# Reading a minibinder's interface with a G39P-domain protein

The target was a replicative helicase inhibitor G39P N-terminal domain-containing protein, possibly just one domain of it, and the starting design was a 66-residue minibinder.

Target sequence: MTHKEMSEIFAVMLLAYPNAEVFKGGIAKLGPTINLWVTCLPEIDFWTGQQAVVKLVRECKFPPTIAEFKEKAEKVQAEVRARIDQAWNYLKLDMDFGKTPEEAVARLSEGTDIRRVIETMGGPSRLIATGERTFGDGTVKTYEYYNYDGFKSAYETIIRQTSALNSGPRKAVGPGMKQIGGKT

Starting design: MRLVSRGPSEDGRFRWRIFRDADGKYPVRIFEYDPDRNFPDLIMSLPGYDAPPTEDEVDRLIEELR

Structure prediction before any mutation:
């Protein structure tokens, strides 16, 4: 993340820890510290850092160290990856055995996060991507593959929008599948 | 479509499946394990062959993907 983005994360900590000695003199004295955190944490984006700092200020009596912030940020990243991968595994099972994307999505319960992800992608057909490859004999063939990257990107968008706008009921990630025949 | 045969690649990095579709053709699907996710995803599905590809033909396809 940028120095400006990290400064916004530090602003949260200044508000949460108004009496902490390390924050006396305000944000103006934190430039070197902010630069150190930016340098040490290139793998942590702003949204992840925002989730991490909000969780830390709820749990910790004292301002977090860089190691404590990193650990919480990595946990946020791992939770997002696990949520997306769990949803992907539920969705792809039917396609692995020859079902169409439409058939796989039709098994999902209405109003689930996975259905919103598919809508954001532009429909079930976007779960399959196409490519062309020149083979060793010089032939060019069109092939299909799973658009996991498109699914992941769309799901990250949904997660980030929901976390930024929603203080209401928890949204469920899985099982995103509805029972066959159970909801007809 | 109906699964006809399947197998791992020799190094275990890939999984292949041969199906028979409604047109009597034999699509080939190749899956690769992602080391970060520990599950295979479809990386190549080729439209149906007239006869089931041999294991040697599948191995050559996999070598193209390495």
């Amino acid at each position: 993340m940028t120095h400006k983005e990290m400064s916004e994360i530090f602003a949260v900590m200044l508000l949460a820890y108004p009496n902490a000695e390390v924050f006396k003199g305000g944000i103006a004295k934190l430039g070197p510290t902010i630069n150190l955190w930016v340098t040490c944490l290139p793998e942590i984006d702003f949204w992840t850092g925002q989730q991490a700092v909000v969780k830390l200020v709820r749990e910790c009596k004292f301002p977090p160290t860089i190691a404590e912030f990193k650990e919480k940020a990595e946990k946020v990243q791992a939770e997002v990856r696990a949520r997306i991968d769990q949803a992907w595994n539920y969705l792809k099972l039917d396609m692995d055995f020859g079902k169409t994307p439409e058939e796989a999505v039709a098994r999902l319960s209405e109003g689930t996060d996975i259905r919103r992800v598919i809508e954001t992608m532009g429909g079930p057909s976007r779960l399959i991507a196409t490519g062309e490859r020149t083979f060793g004999d010089g032939t060019v063939k069109t092939y299909e593959y799973y658009n996991y990257d498109g699914f992941k990107s769309a799901y990250e968008t949904i997660i980030r929008q929901t976390s930024a706008l929603n203080s209401g009921p928890r949204k469920a990630v899985g099982p995103g599948m509805k029972q066959i025949g159970g909801k007809t | 479509m109906r699964l006809v045969s399947r197998g791992p690649s020799e190094d275990g990095r890939f999984r292949w499946r041969i199906f028979r579709d409604a047109d009597g053709k034999y699509p080939v699907r190749i899956f690769e394990y992602d080391p970060d996710r520990n599950f295979p995803d479809l990386i190549m599905s080729l439209p149906g062959y007239d006869a089931p590809p041999t294991e040697d033909e599948v191995d050559r396809l996999i070598e193209e993907l390495r």

Nothing was measured at the bench: all structures and outcomes here came from structure prediction.

The binder's fourth strand lay alongside a target strand, with L42 and S45 forming backbone hydrogen bonds to target Y146 and E144. At one end of this pairing, binder R37, F39, P40 and D41 met a target helix bearing D85, W88, N89 and K92. At the other, binder M44, L61 and E64 gathered around target F135. Binder M1, R17, F19, R29 and F31 covered the target stretch from M95 to G98.

In each round, a script made substitutions in the reference, meaning the best design so far.

## 1. Positions 29, 39, 40 and 42

Changing R to Y at position 29, F to L at 39, P to A at 40 and L to A at 42 made predicted binding much weaker. The variant could not be placed reliably on the target. Loop residue F39 had rested against the target helix, and L42 against target Y145 and Y146. Smaller side chains may have covered these surfaces poorly, though any of the substitutions could have contributed.

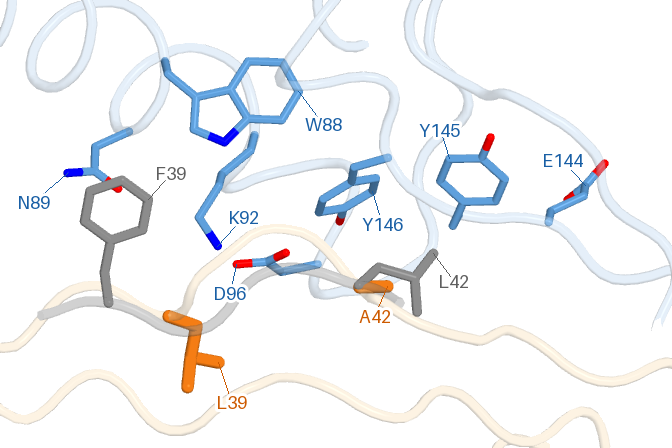
F to L at 39 and L to A at 42, overlaid on the earlier pose near target W88, K92, Y145 and Y146, with old side chains gray, new ones orange and target residues blue. Throughout, dashed lines are the polar contacts of just the one model drawn; the discussion ignores those that don't recur across predictions.

## 2. Positions 31 and 37

F to A at position 31 with R to H at 37, against the reference: a large predicted advantage to the reference. No dependable complex emerged. F31, in the third strand, had touched target D96 and Y146, while R37 reached target D85 and Y148. Alanine lacks the ring and histidine lacks arginine's reach, so either could have left a gap.

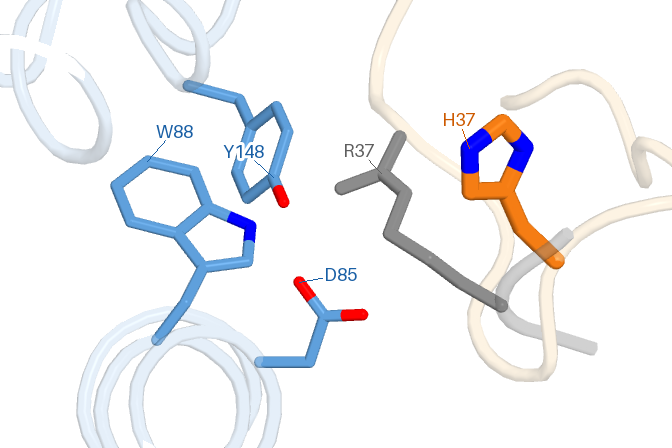
R to H at 37, near target D85, W88 and Y148.

## 3. Positions 44 and 45

When introduced together, M to L at position 44 and S to G at 45 improved predicted binding. L44 kept methionine's contacts with target F135 and Y143, aromatic partners that suit either hydrophobic side chain. G45 gave up serine's packing against target E144 but retained the backbone hydrogen bond.

Elsewhere, binder M1 gained a backbone hydrogen bond with target G98, and L46 reached target Y143. The pair may have let the binder settle more snugly, and this variant became the reference.

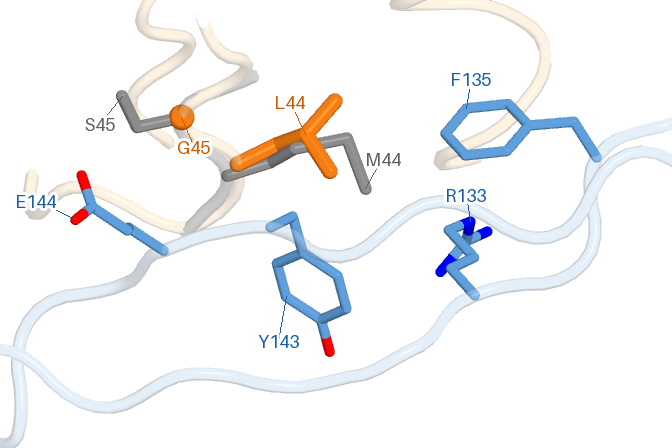
M to L at 44 and S to G at 45, near target F135, Y143 and E144.

## 4. Positions 40 and 41

Carrying P to Y at position 40 and D to I at 41, the binder was predicted to bind far worse than the reference. Its placement became uncertain. D41 had formed a hydrogen bond with target W88 and a salt bridge with target K92, neither available to an isoleucine side chain. P40 had bonded to K92 through its backbone, and replacing it may have loosened the loop.

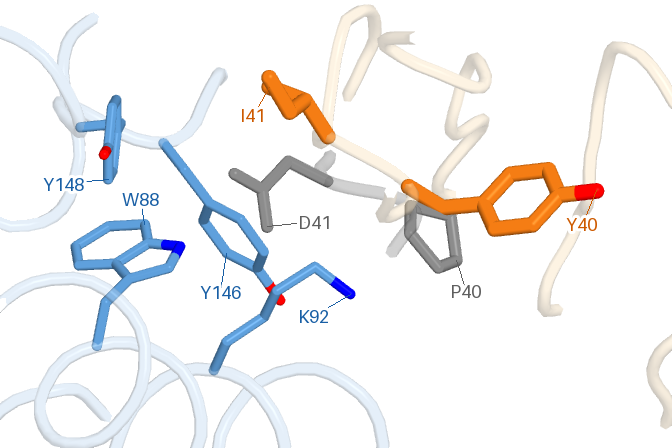
P to Y at 40 and D to I at 41, near target W88, K92 and Y146.

## 5. Positions 45 and 64

With G to S at position 45 and E to A at 64, predicted affinity fell sharply, and the model found no convincing fit. Binder helix residue E64 had touched target F135 and hydrogen-bonded to target R133 and the backbone of G136. Serine had already paired with target E144 in the starting design, so suspicion fell more on the lost glutamate, although it was not tested alone.

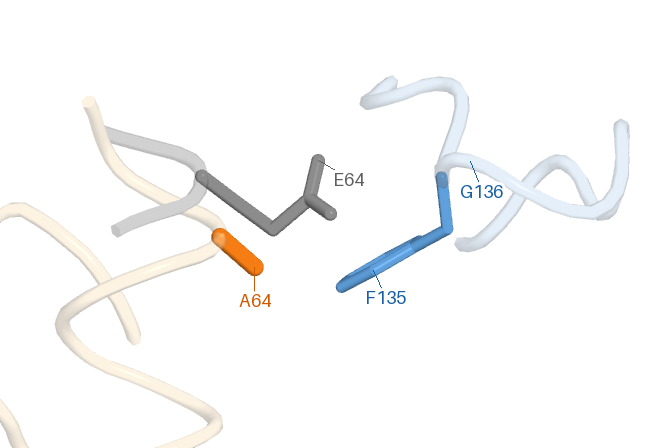
E to A at 64, near target F135 and G136.

## 6. Positions 39, 41, 42 and 61

Substituting F to M at position 39, D to E at 41, L to I at 42 and L to H at 61 greatly weakened predicted binding. No pose could be trusted. Glutamate preserved the charge of D41, but its extra length may have misaligned it with target W88 and K92. Isoleucine moved the branch point beside target Y145 and Y146, and histidine brought polarity toward target F135.

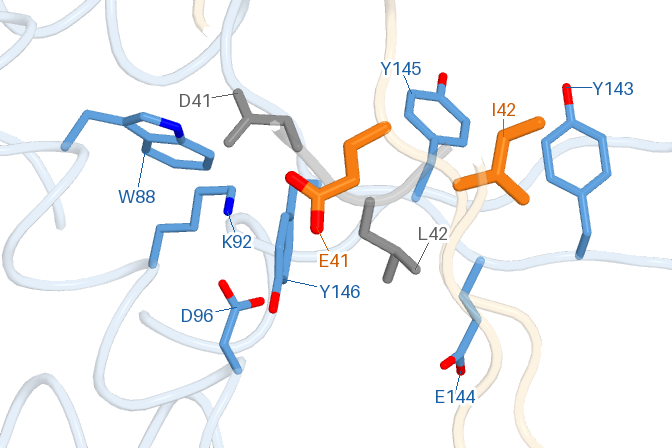
D to E at 41 and L to I at 42, near target W88, K92, Y145 and Y146.

## 7. Positions 42 and 61

In the comparison of L to H at both positions 42 and 61 with the reference, the prediction strongly favored the reference. The variant's position was unresolved. Both leucines had met aromatic target residues: Y145 and Y146 for L42, and F135 for L61. A flat, polar histidine was plausibly a poor replacement at one or both sites.

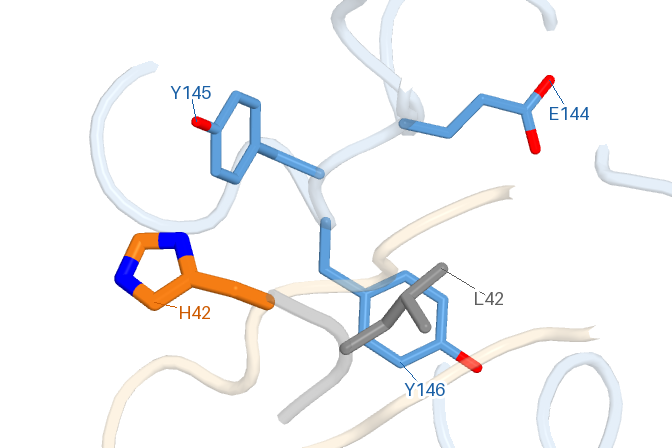
L to H at 42, near target E144, Y145 and Y146.

## 8. Positions 19, 41, 45 and 46

Introducing F to N at position 19, D to Y at 41, G to R at 45 and L to E at 46 severely impaired predicted binding. No credible arrangement remained. The changes removed the ring beside target F97, the acid paired with target K92 and the leucine against target K141 and Y143. Arginine also added bulk at the strand pairing, so several explanations were possible.

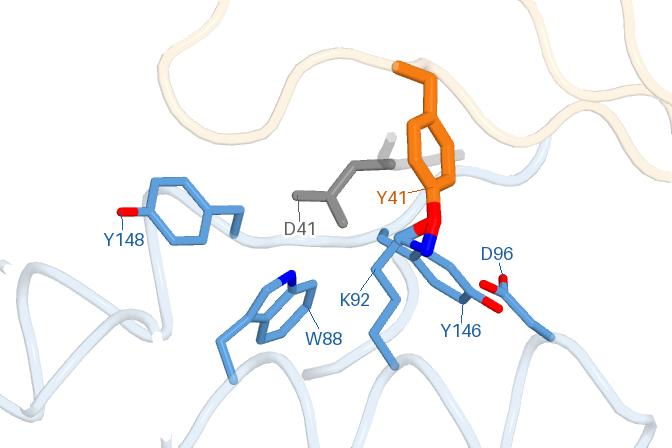
D to Y at 41, near target W88, K92 and Y146.

## 9. Positions 17, 19, 37 and 61

With R to K at position 17, F to M at 19, R to Y at 37 and L to I at 61, the binder was expected to bind much worse than the reference. It could not be docked with confidence. Lysine kept the charge beside target D96, whereas tyrosine removed the charge near target D85. The other substitutions stayed hydrophobic but altered the shapes facing target F97 and F135.

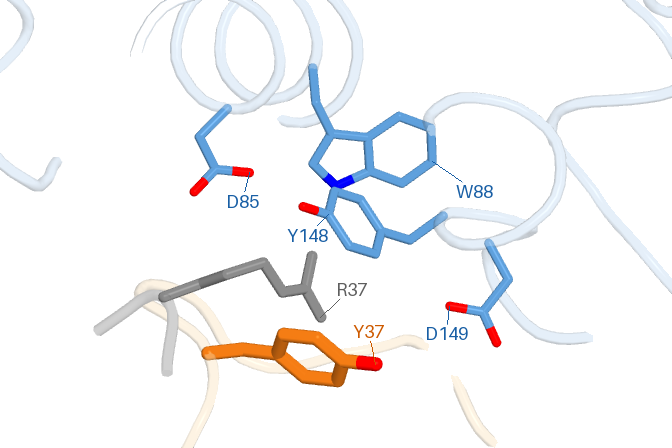
R to Y at 37, near target D85, W88 and Y148.

## 10. Positions 45 and 46

For G to M at position 45 and L to H at 46, computed affinity lay far below that of the reference. The complex was poorly defined. G45 had needed only its backbone to bond with target E144, and methionine may have crowded that pairing. Histidine may also have fitted less well than leucine against target K141 and Y143.

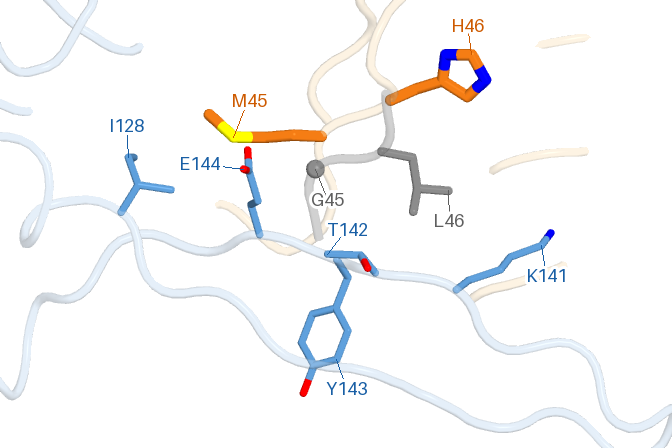
G to M at 45 and L to H at 46, near target K141, Y143 and E144.

## 11. Positions 19, 39, 44 and 64

Together, F to V at position 19, F to L at 39, L to I at 44 and E to L at 64 made predicted binding far weaker. No reliable binding mode appeared. Valine offered less surface to target F97, while both L44 and E64 had bordered target F135. Leucine at 64 could not supply the side-chain hydrogen bond to target G136, one possible cost among several.

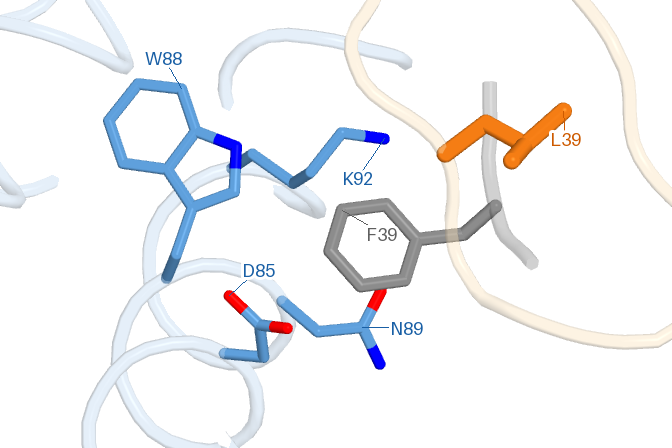
F to L at 39, overlaid on the earlier pose near target W88, N89 and K92.

## 12. Positions 29, 31, 42 and 64

R to I at position 29, F to Y at 31, L to P at 42 and E to D at 64, against the reference: a wide predicted margin for the reference. The variant's orientation was left in doubt. Proline was a natural suspect, since it lacks the backbone NH used in strand pairing and L42 had paired with target Y146. The shorter aspartate might also have fallen short of target G136.

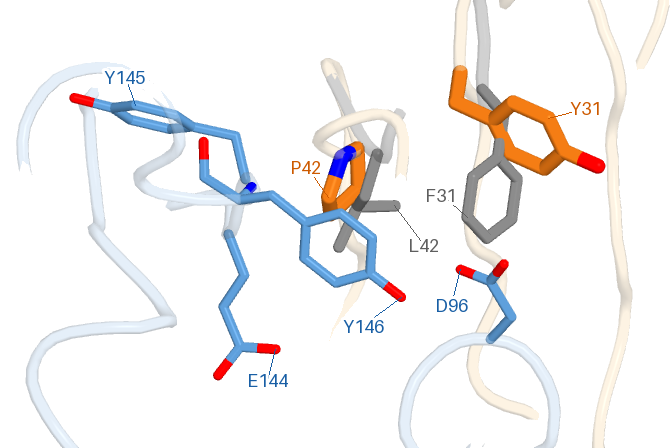
L to P at 42 and F to Y at 31, overlaid on the earlier pose near target D96, Y145 and Y146.

## 13. Positions 17 and 34

Once introduced, R to K at position 17 and D to K at 34 improved predicted binding. K17 kept the hydrogen bond to the backbone of target D96, though it lost arginine's packing there. Loop position 34 had no consistent target contact before or after. Elsewhere, binder L3 met target F97, and R29 gained a salt bridge with target E144.

The gain may therefore have been indirect, and neither substitution could be credited alone. This variant became the reference. Its K17 had also appeared in round 9, suggesting that the other substitutions mattered more there.

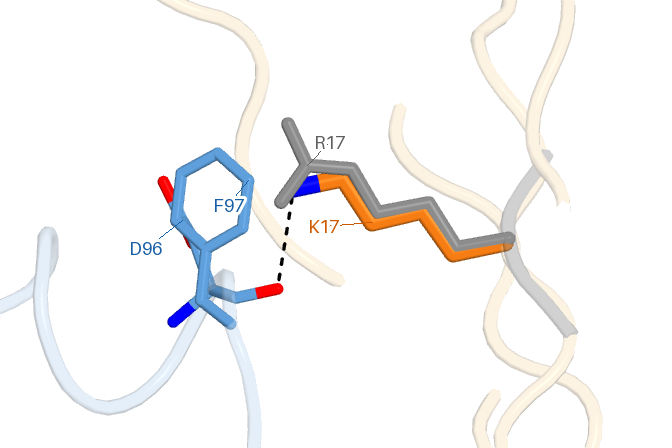
R to K at 17, near target D96 and F97.

## 14. Positions 4, 29, 39 and 43

Carrying V to L at position 4, R to K at 29, F to N at 39 and I to V at 43, the binder was predicted to bind better than the reference. K29 only grazed target M95, losing arginine's hydrogen bond there and its salt bridge with target E144. N39 touched target N89, which by then had been phenylalanine's only remaining partner and whose polarity suits asparagine.

Position 4 stayed off the interface, and position 43 still just brushed the target strand. These contacts did not explain the gain. All four substitutions passed into the new reference.

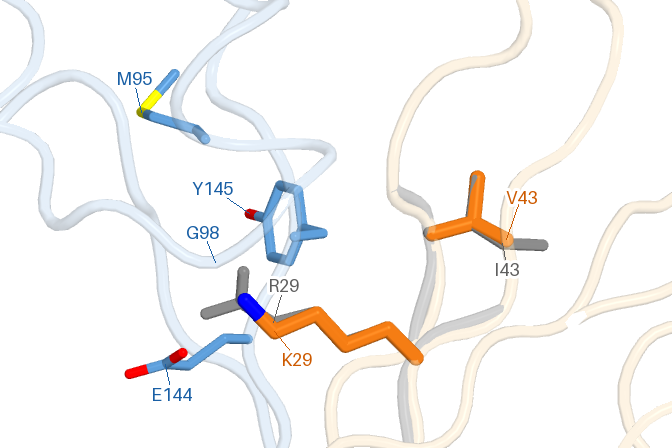
R to K at 29 and I to V at 43, near target M95, E144 and Y145.

## 15. Positions 39 and 46

After N to A at position 39 and L to A at 46, predicted affinity dropped steeply. The model could not settle on a placement. Both changes trimmed contacting side chains to a methyl group, probably uncovering target N89 at one end of the site and target K141 and Y143 at the other.

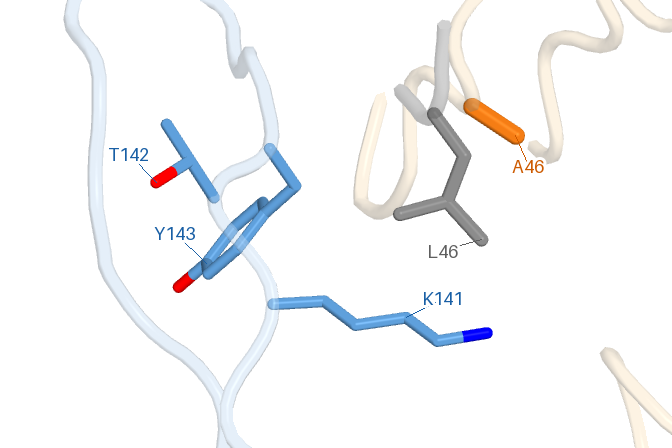
L to A at 46, near target K141 and Y143.

## 16. Positions 3 and 46

Changing L to I at position 3 and L to K at 46 made computed binding much weaker, with no trustworthy complex. L3, in the first strand, had lain against target F97, and isoleucine changed the shape offered there. Lysine at 46 would have brought a positive charge beside target K141, possibly adding repulsion to the loss of leucine's packing.

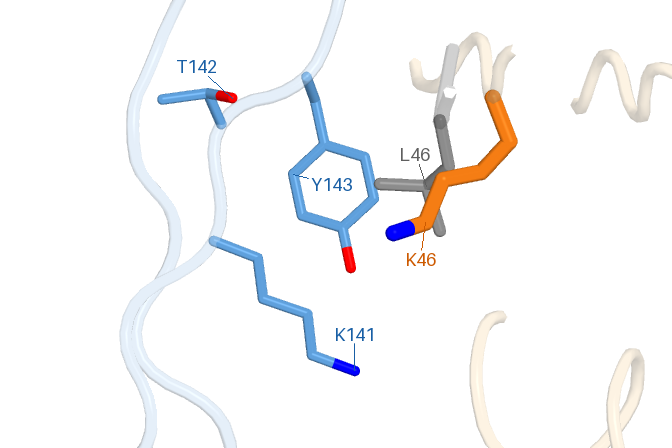
L to K at 46, near target K141 and Y143.

## 17. Positions 3, 41, 46 and 64

Comparing L to I at position 3, D to T at 41, L to F at 46 and E to M at 64 with the reference gave the reference a large predicted lead. The interface was uncertain. Threonine and methionine removed the acids that had engaged target K92 and G136. Phenylalanine kept position 46 hydrophobic but may have fitted poorly beside target Y143.

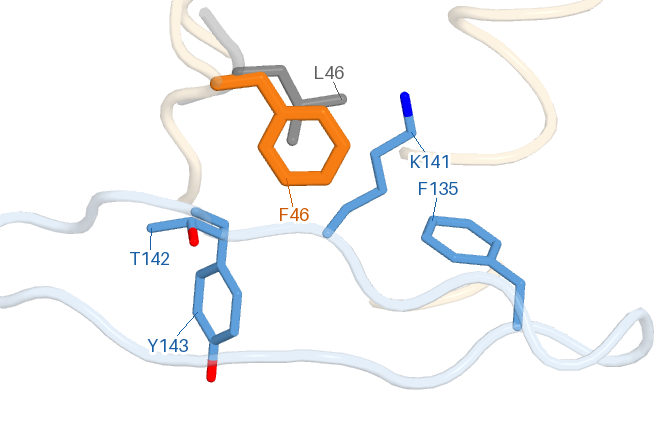
L to F at 46, near target F135, K141 and Y143.

## 18. Positions 39 and 45

When introduced, N to E at position 39 and G to R at 45 badly impaired predicted binding, leaving no well-supported pose. Glutamate added length and charge beside target N89. Arginine might seem a good partner for target E144, but the existing bond was between backbones, and a bulky side chain may have disturbed it.

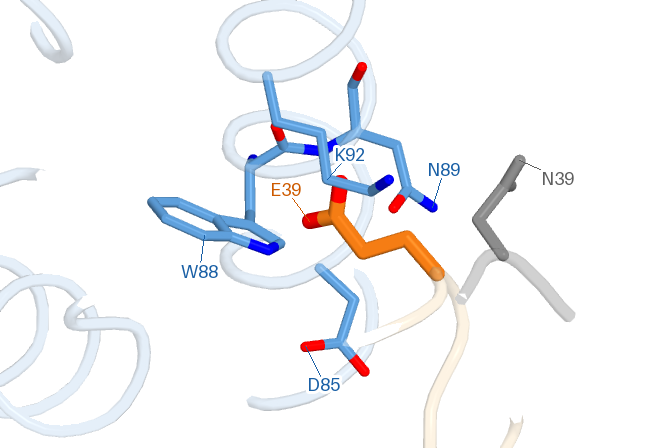
N to E at 39, overlaid on the earlier pose near target D85, N89 and K92.

## What this target wants from a binder

The best design came from round 14 and combined the substitutions of rounds 3, 13 and 14. It had a confidently modelled interface and was predicted to bind far better than the start.

Final design: MRLLSRGPSEDGRFRWKIFRDADGKYPVKIFEYKPDRNNPDLVLGLPGYDAPPTEDEVDRLIEELR

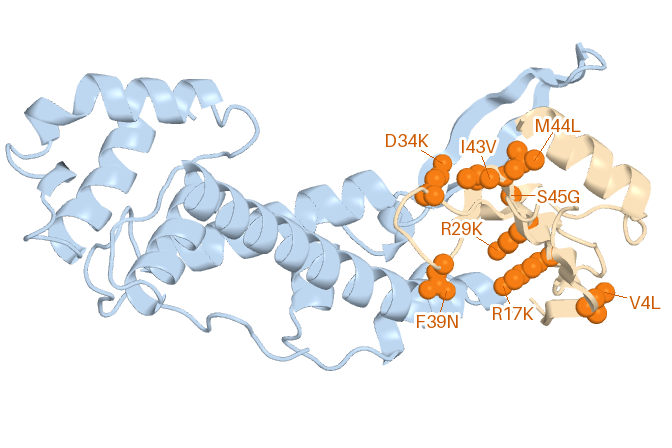
The whole final complex, with the target pale blue, the binder pale orange and side chains that differ from the start shown as orange spheres.

The predictions favored a binder strand paired with target E144 and Y146 through the backbones of G45 and L42. Leucines at binder positions 42, 44, 46 and 61 covered the target's aromatic F135, Y143, Y145 and Y146. Binder D41 supplied a short acid for target W88 and K92, and E64 a longer one beside target F135 and G136.

Around this core, the favored design used hydrophobic M1, L3 and F19 against target F97 and G98, F31 against target D96 and Y146, and R37 against target Y148. Its P40 backbone bonded to target K92. Binder positions 17, 29 and 39 had some latitude, accepting lysine, lysine and asparagine respectively.

Because substitutions always came in groups, the warnings are inferences. The predictions argued against replacing binder D41 or E64, even with the other acid, against bulk at 45, and against proline in the paired strand. They also disfavored replacing F19, F31 or the leucines at 42, 46 and 61, where even similar side chains appeared only in variants predicted to bind much more weakly.